User: What surface does this minibinder cover on elongation factor Ts from Candidatus Giovannonibacteria?

Target: MTVSADSVKRLRELTGASVALCKKALEEAEGDTDKAIALLQKSSEAVALKKAERKTGAGVIDSYIHVNRRVGVLLELRCETDFVAKNAEFQALAHDLALHIAGMAPEDVIALMAQPYVKDPSTSIEELIKRAIGRFGEKIEVARFTRYEV

Starting binder: DPEIPYTDNQVSVRVEIAGEVADKALRREGISRFQRRRVLRKLERELRRNRTKLQPQFIQRVIDRLVREAQ

Predicted starting complex, target first:
């Protein structure tokens, strides 16, 4: 079964999964994008469960200060290694989470994880992070955040 | 209809986020810079007019409609 580069690219854009995972999922799905999405979701959830026991020794601190200077967020997003912490997509995730927190004002990490993602409400923050765990192959967690508003 | 109204700051941040999402969608559809500015101004006005309803699903519905209308 041959999987085209265009279908892998489209699946990666839809799901955010790694190229390797997208290619494998499309191969198992025999080119069926809906089946491949389901396979990736199941795989991402299994990887997230396996990683839950690991320690997070790396990560980034990111912040967001709203243009009016009256809302500010500081966020710690952790992962296992500096290679992931330095990755541009991981850092973009941290910034997107800081922005989400600024807008959605969750009380704590538990509340945050249950919220619909402000930029794509078809997924929760928990699901967004599980997808990132599957994509990077490392445990990823929001360790803490704080939000100020004046 | 939330039990506690959104603060002015929450509205401001959500409008900013909505603009970012909409601009990305408009660029993906090939909409000109001039028209994107017009759509983004219309988006902001509509969201502020509906400030008690700024849950992510509502925001996304407004974005989807305005992007479709710009095509």

Advisor: The binder's first helix lies across target His66, Val71 and the helical stretch from Leu99 to Met104, reaching Glu149 at one end and Lys119 at the other. Its third helix meets the target loop carrying Val118 and Pro121. Every structure, gain, loss and neutral result here is computed rather than measured. Each variant is built on and compared with the best design so far, called the reference.

User: Binder Glu20 forms a salt bridge with target Lys119. How would you characterise the outcome of Glu20Tyr?

Advisor: Predicted binding is about unchanged, so the reference stays. Tyrosine finds no lasting contact, which suggests that the salt bridge is dispensable.

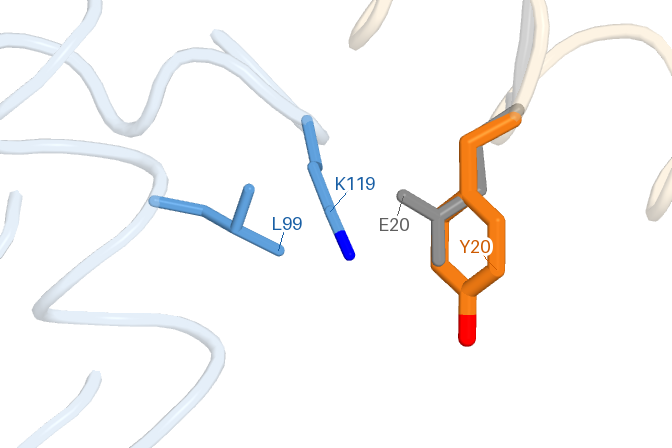
Glu20Tyr beside target Leu99 and Lys119, with the old side chain gray, the new one orange and target residues blue. Each close-up shows one of several predicted models, with close polar atoms joined by dashes; some don't hold up in repeat predictions, and the text doesn't count them.

User: Binder Gln10 grazes the target around Gly103, Ser12 hydrogen-bonds to target His66, and Gln60 rests on target Pro121. Is Gln10Arg+Ser12Val+Gln60Tyr beneficial?

Advisor: No, it is predicted to be highly detrimental, with no reliable bound arrangement. Valine cannot make serine's hydrogen bond, but the blame cannot be assigned to one edit.

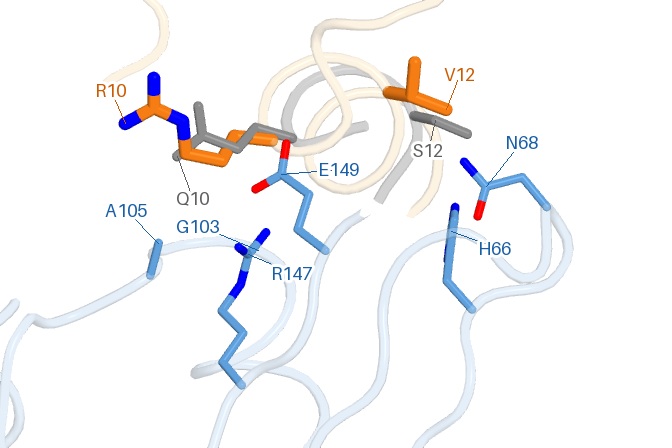
Gln10Arg and Ser12Val near target His66, Asn68, Gly103 and Glu149.

User: Val13, on the first helix, nestles among target His66, Val71, Ala102 and Gly103. Does Val13Phe weaken binding?

Advisor: Yes, predicted binding is far weaker, and the binder's placement becomes uncertain. The aromatic ring is probably too large for this hollow.

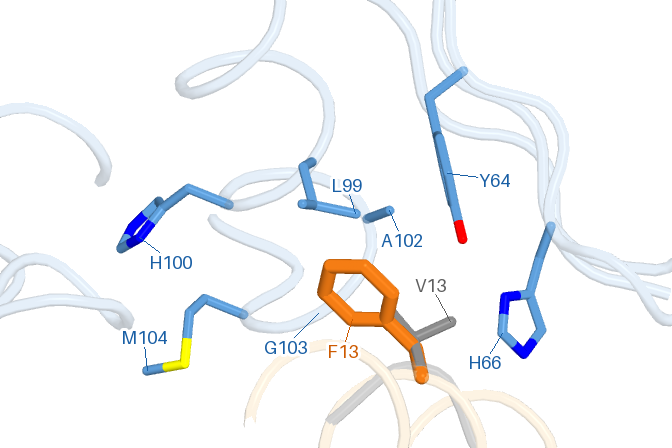
Val13Phe overlaid on the earlier pose, near target His66, Ala102 and Gly103.

User: Binder Arg14 lies against target Gly103 and Met104, hydrogen-bonding to the Gly103 backbone. Is Arg14Tyr a gain, a loss or a wash?

Advisor: A predicted loss. Tyrosine keeps those interactions and also reaches target Val118, so the contacts do not explain the decline.

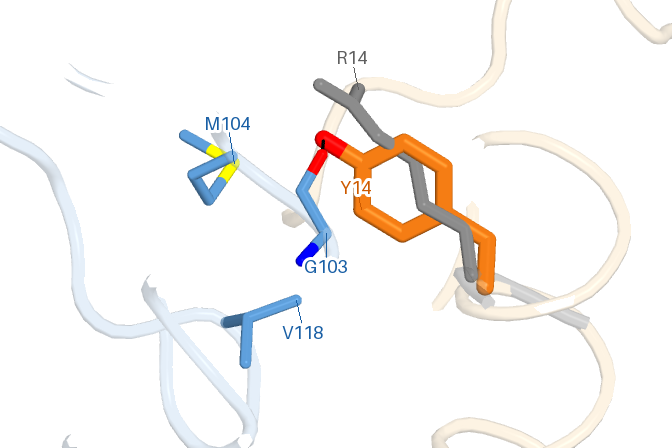
Arg14Tyr beside target Gly103, Met104 and Val118.

User: I only want variants that improve binding. Does Ser12Pro, replacing the hydrogen-bond partner of target His66, qualify?

Advisor: It doesn't; predicted binding falls steeply. Proline only brushes target His66 and Asn68. Binder Gln10 picks up target Ala105, but the hydrogen bonds from binder Thr7 to target Glu149 and from binder Asn9 to target Asn68 disappear. Proline lacks a backbone amide hydrogen and may distort the helix, displacing its neighbours.

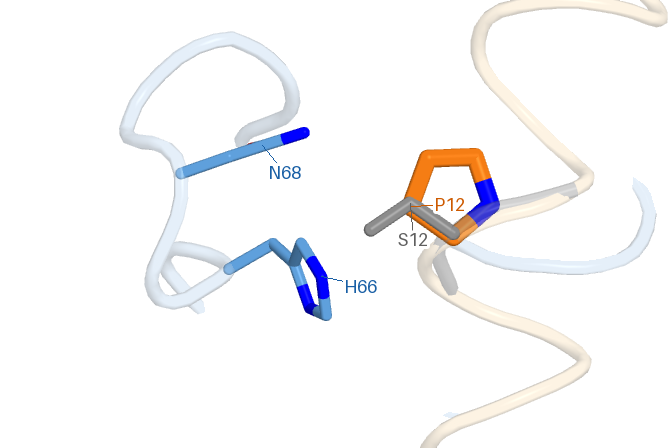
Ser12Pro beside target His66 and Asn68.

User: Is Glu20Gln, at the salt bridge to target Lys119, an upgrade over the reference?

Advisor: Yes, it is a predicted upgrade and becomes the reference. Glutamine hydrogen-bonds to the same lysine. A neutral amide may keep a useful polar contact while costing less to withdraw from water than a carboxylate does.

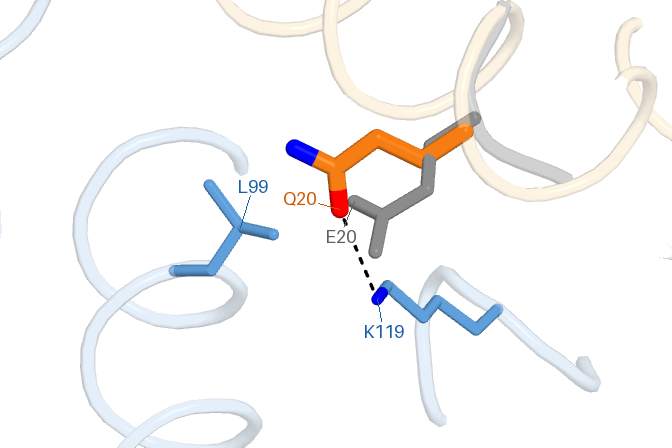
Glu20Gln beside target Leu99 and Lys119.

User: Binder Asn9 hydrogen-bonds to target Asn68, Glu149 and the Val150 backbone, and touches target Val71. What is the outcome of Asn9Tyr?

Advisor: Severely impaired binding is predicted, and no dependable pose emerges. A long aromatic side chain probably cannot reproduce the network around a compact amide, which both donates and accepts hydrogen bonds.

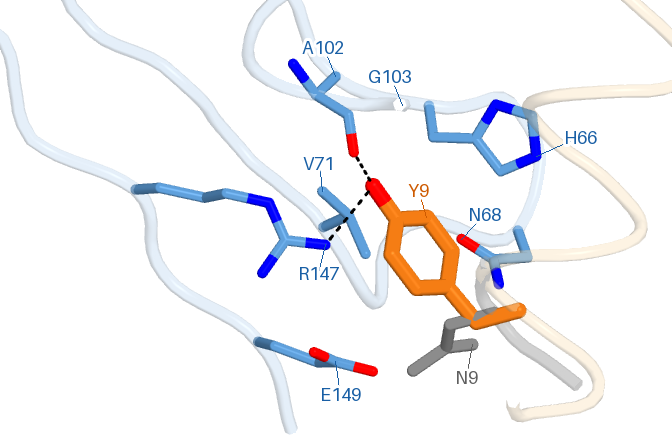
Asn9Tyr near target Asn68, Val71 and Glu149.

User: Can Val13Thr be considered beneficial, given valine's contacts with target His66, Val71, Ala102 and Gly103?

Advisor: No, the computed effect is strongly detrimental. Threonine retains target His66 and Val71 but loses Ala102 and Gly103. It has nearly valine's shape, so the likely problem is a hydroxyl where the site prefers a methyl group.

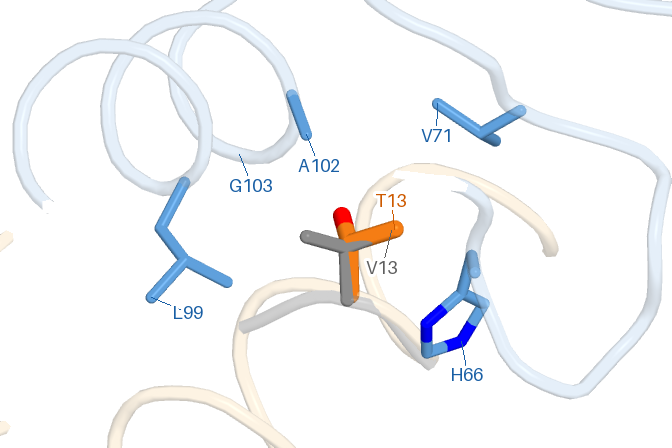
Val13Thr among target His66, Val71, Leu99, Ala102 and Gly103.

User: In the binder's opening loop, Thr7 hydrogen-bonds to target Glu149. Nearby Pro5 and second-helix Lys42 have no stable target contact. Does Pro5Asp+Thr7Ser+Lys42Glu make a weaker binder?

Advisor: No, a stronger one is predicted, and all three edits join Glu20Gln in the reference. Ser7 keeps the hydrogen bond, while Asp5 and Glu42 find no regular target partner. A more flexible loop or a less positive binder might help, but the contacts show no cause and no edit is isolated.

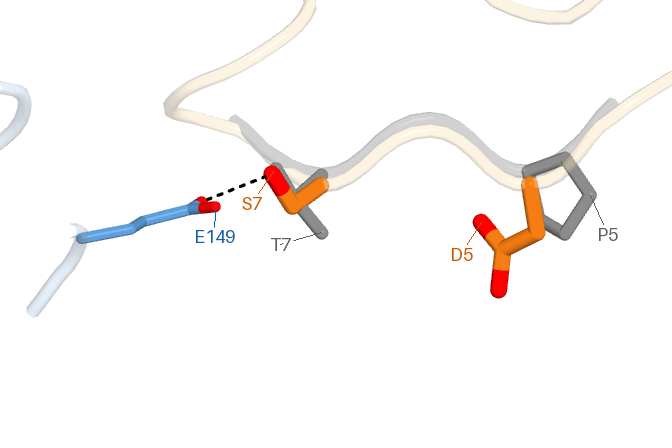
Thr7Ser and Pro5Asp with target Glu149.

User: Quick check on Val13Lys, in the hollow formed by target His66, Val71, Ala102 and Gly103: gain, loss or wash?

Advisor: A large predicted loss, with no settled docking position. Lysine would probably bury a charge in a space too short for it.

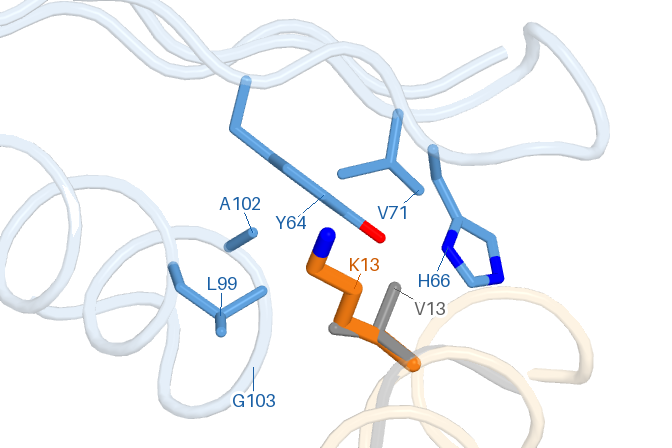
Val13Lys overlaid on the earlier pose, near target Tyr64, His66, Val71 and Ala102.

User: Does Val13Ser, replacing the valine in that same hollow, qualify as an improvement?

Advisor: It doesn't; modelled binding drops sharply, and the binder cannot be placed reliably. Serine is small and polar, so it likely leaves the hollow underfilled and gives up valine's nonpolar packing.

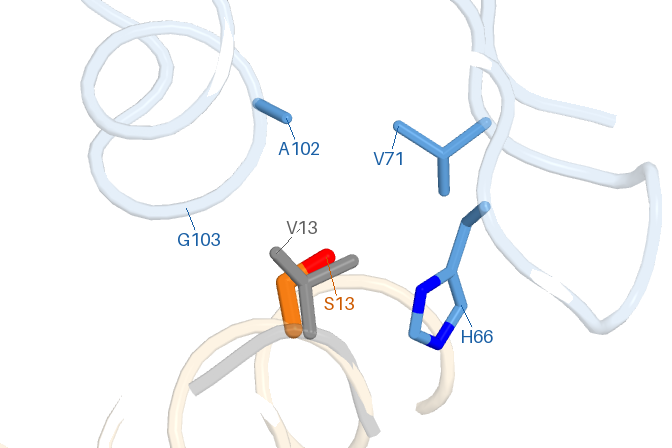
Val13Ser overlaid on the earlier pose, among target His66, Val71, Ala102 and Gly103.

User: Arg48, on the binder's second helix, has no persistent target contact. Is Arg48Glu an upgrade?

Advisor: No, it is a predicted sideways move and is not kept. Glutamate also stays off the interface, so making the binder less positive does not appear to help everywhere.

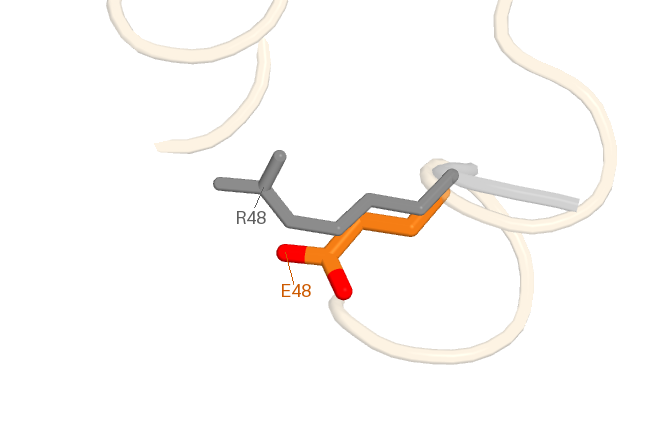
Arg48Glu, with no target residue close enough to draw.

User: Binder Asn9 bonds to target Asn68, Glu149 and Val150, Val21 leans on target Lys119, and Gln57 meets target Pro121. How does Asn9Trp+Val21Tyr+Gln57Phe fare?

Advisor: Predicted binding is greatly impaired, leaving no trustworthy contacts to inspect. Losing the Asn9 network is a plausible cause, as with Asn9Tyr, though the other two rings may contribute.

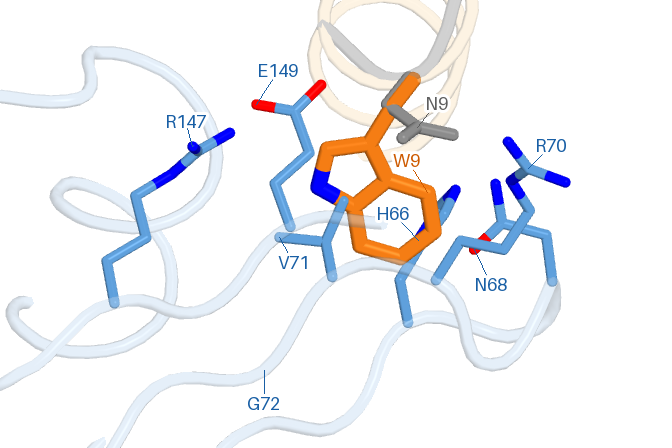
Asn9Trp overlaid on the earlier pose, near target Asn68, Arg70, Val71 and Glu149.

User: Binder Val13 fills the hollow by target His66, Ile17 touches target Leu99, Val118 and Lys119, and Gln57 touches target Pro121. Is Val13Phe+Ile17Leu+Gln57Thr beneficial?

Advisor: No, it is predicted to be very detrimental, and the bound geometry is unresolved. Val13Phe alone is damaging in an earlier reference and may account for this, so little can be inferred about its companions.

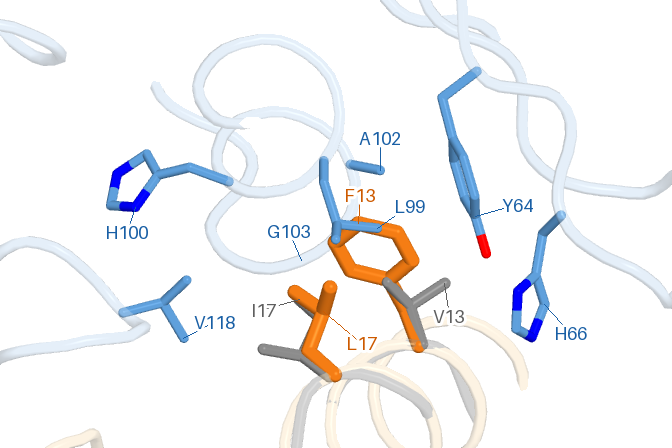
Val13Phe and Ile17Leu overlaid on the earlier pose, near target His66, Leu99, Gly103 and Val118.

User: Binder Ser7 hydrogen-bonds to target Glu149. Does Ser7Arg weaken binding?

Advisor: Yes, weaker binding is expected. Arginine holds no consistent contact, although binder Tyr6 now lies against target Glu149. Opposite charges do not guarantee a salt bridge, and a short hydroxyl side chain seems better matched to this distance.

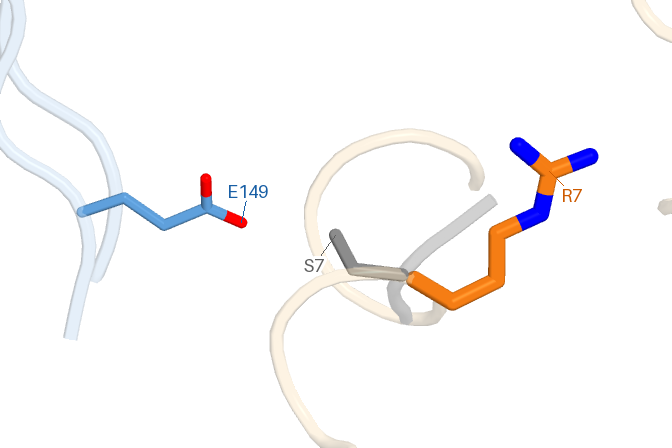
Ser7Arg with target Glu149.

User: Pro56, on the binder's third helix, sits against target Met104, Val118 and Pro121. Gain, loss or wash for Pro56Val?

Advisor: A computed loss. Valine keeps those partners and adds target Pro116, so lost contacts are not the explanation. Proline's rigid ring may hold this part of the binder in a more suitable shape.

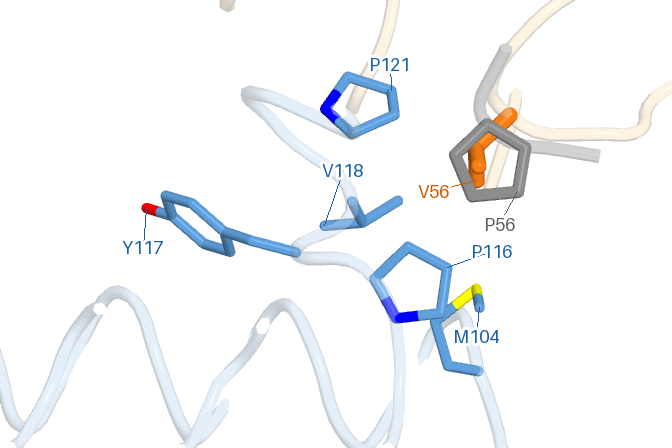
Pro56Val beside target Met104, Pro116, Tyr117, Val118 and Pro121.

User: In the reference, binder Arg14 touches target Gly103 and hydrogen-bonds to its backbone. Does Arg14Glu make the cut?

Advisor: It doesn't; predicted binding goes far down. Glutamate still touches target Gly103 but loses the hydrogen bond. Its negative charge may sit poorly near the backbone carbonyl oxygen there.

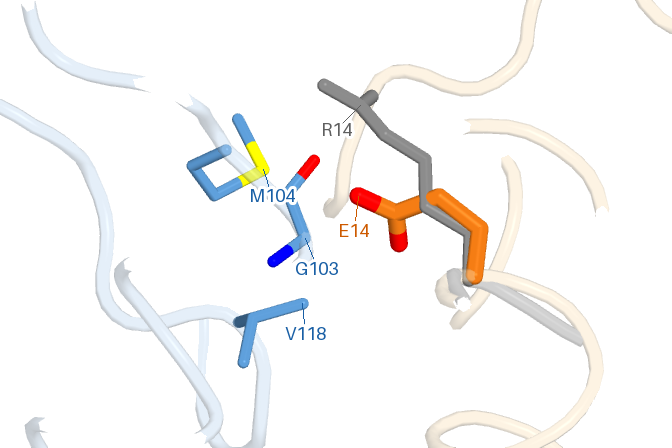
Arg14Glu beside target Gly103, Met104 and Val118.

User: Is Arg14Leu, replacing that same partner of target Gly103, an upgrade?

Advisor: Yes, it is a predicted upgrade and enters the reference. Leucine rests on target Gly103 without a hydrogen bond, while binder Gln10 now bonds to that backbone and binder Pro56 reaches target Pro116. A moderately sized aliphatic side chain may let the surfaces settle together better than a charged or aromatic one.

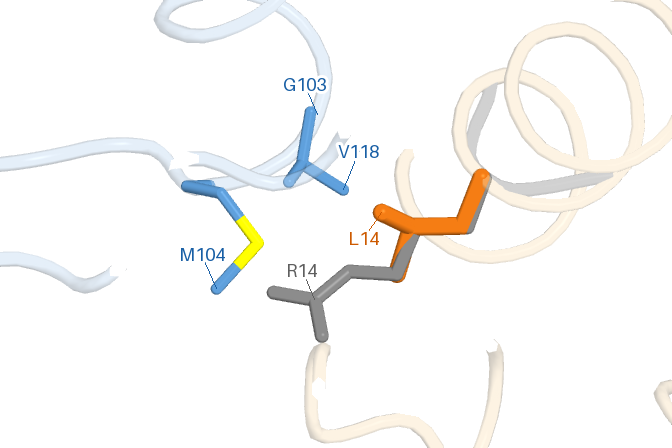
Arg14Leu beside target Gly103, Met104 and Val118.

User: Which design is best overall?

Advisor: The one carrying Pro5Asp+Thr7Ser+Arg14Leu+Glu20Gln+Lys42Glu. It is predicted to bind far better than the start, and its interface is modelled with confidence.

Final binder: DPEIDYSDNQVSVLVEIAGQVADKALRREGISRFQRRRVLRELERELRRNRTKLQPQFIQRVIDRLVREAQ

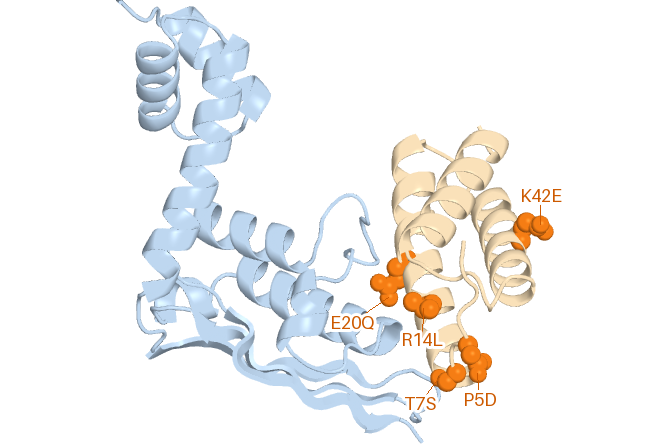
The final complex, with the target pale blue, the binder pale orange and side chains that differ from the start as orange spheres.

User: What does this target want from a binder?

Advisor: The predictions favor a compact nonpolar valine at binder position 13, against target His66, Val71, Ala102 and Gly103. Beside it they favor short polar side chains: serine or threonine at 7 for target Glu149, asparagine at 9 for target Asn68, Glu149 and Val150, and serine at 12 for target His66. Leucine does best of those tried at 14, over target Gly103, and glutamine at 20, facing target Lys119. Binder Ile17 and Pro56 cover the nonpolar patch around target Val118, with proline preferred to valine at 56.

They disfavor bulky, polar or charged replacements at 13, aromatic rings at 9, proline at 12, arginine at 7, and glutamate or tyrosine at 14. An extra contact is not enough on its own, since size, polarity and backbone shape all appear to matter.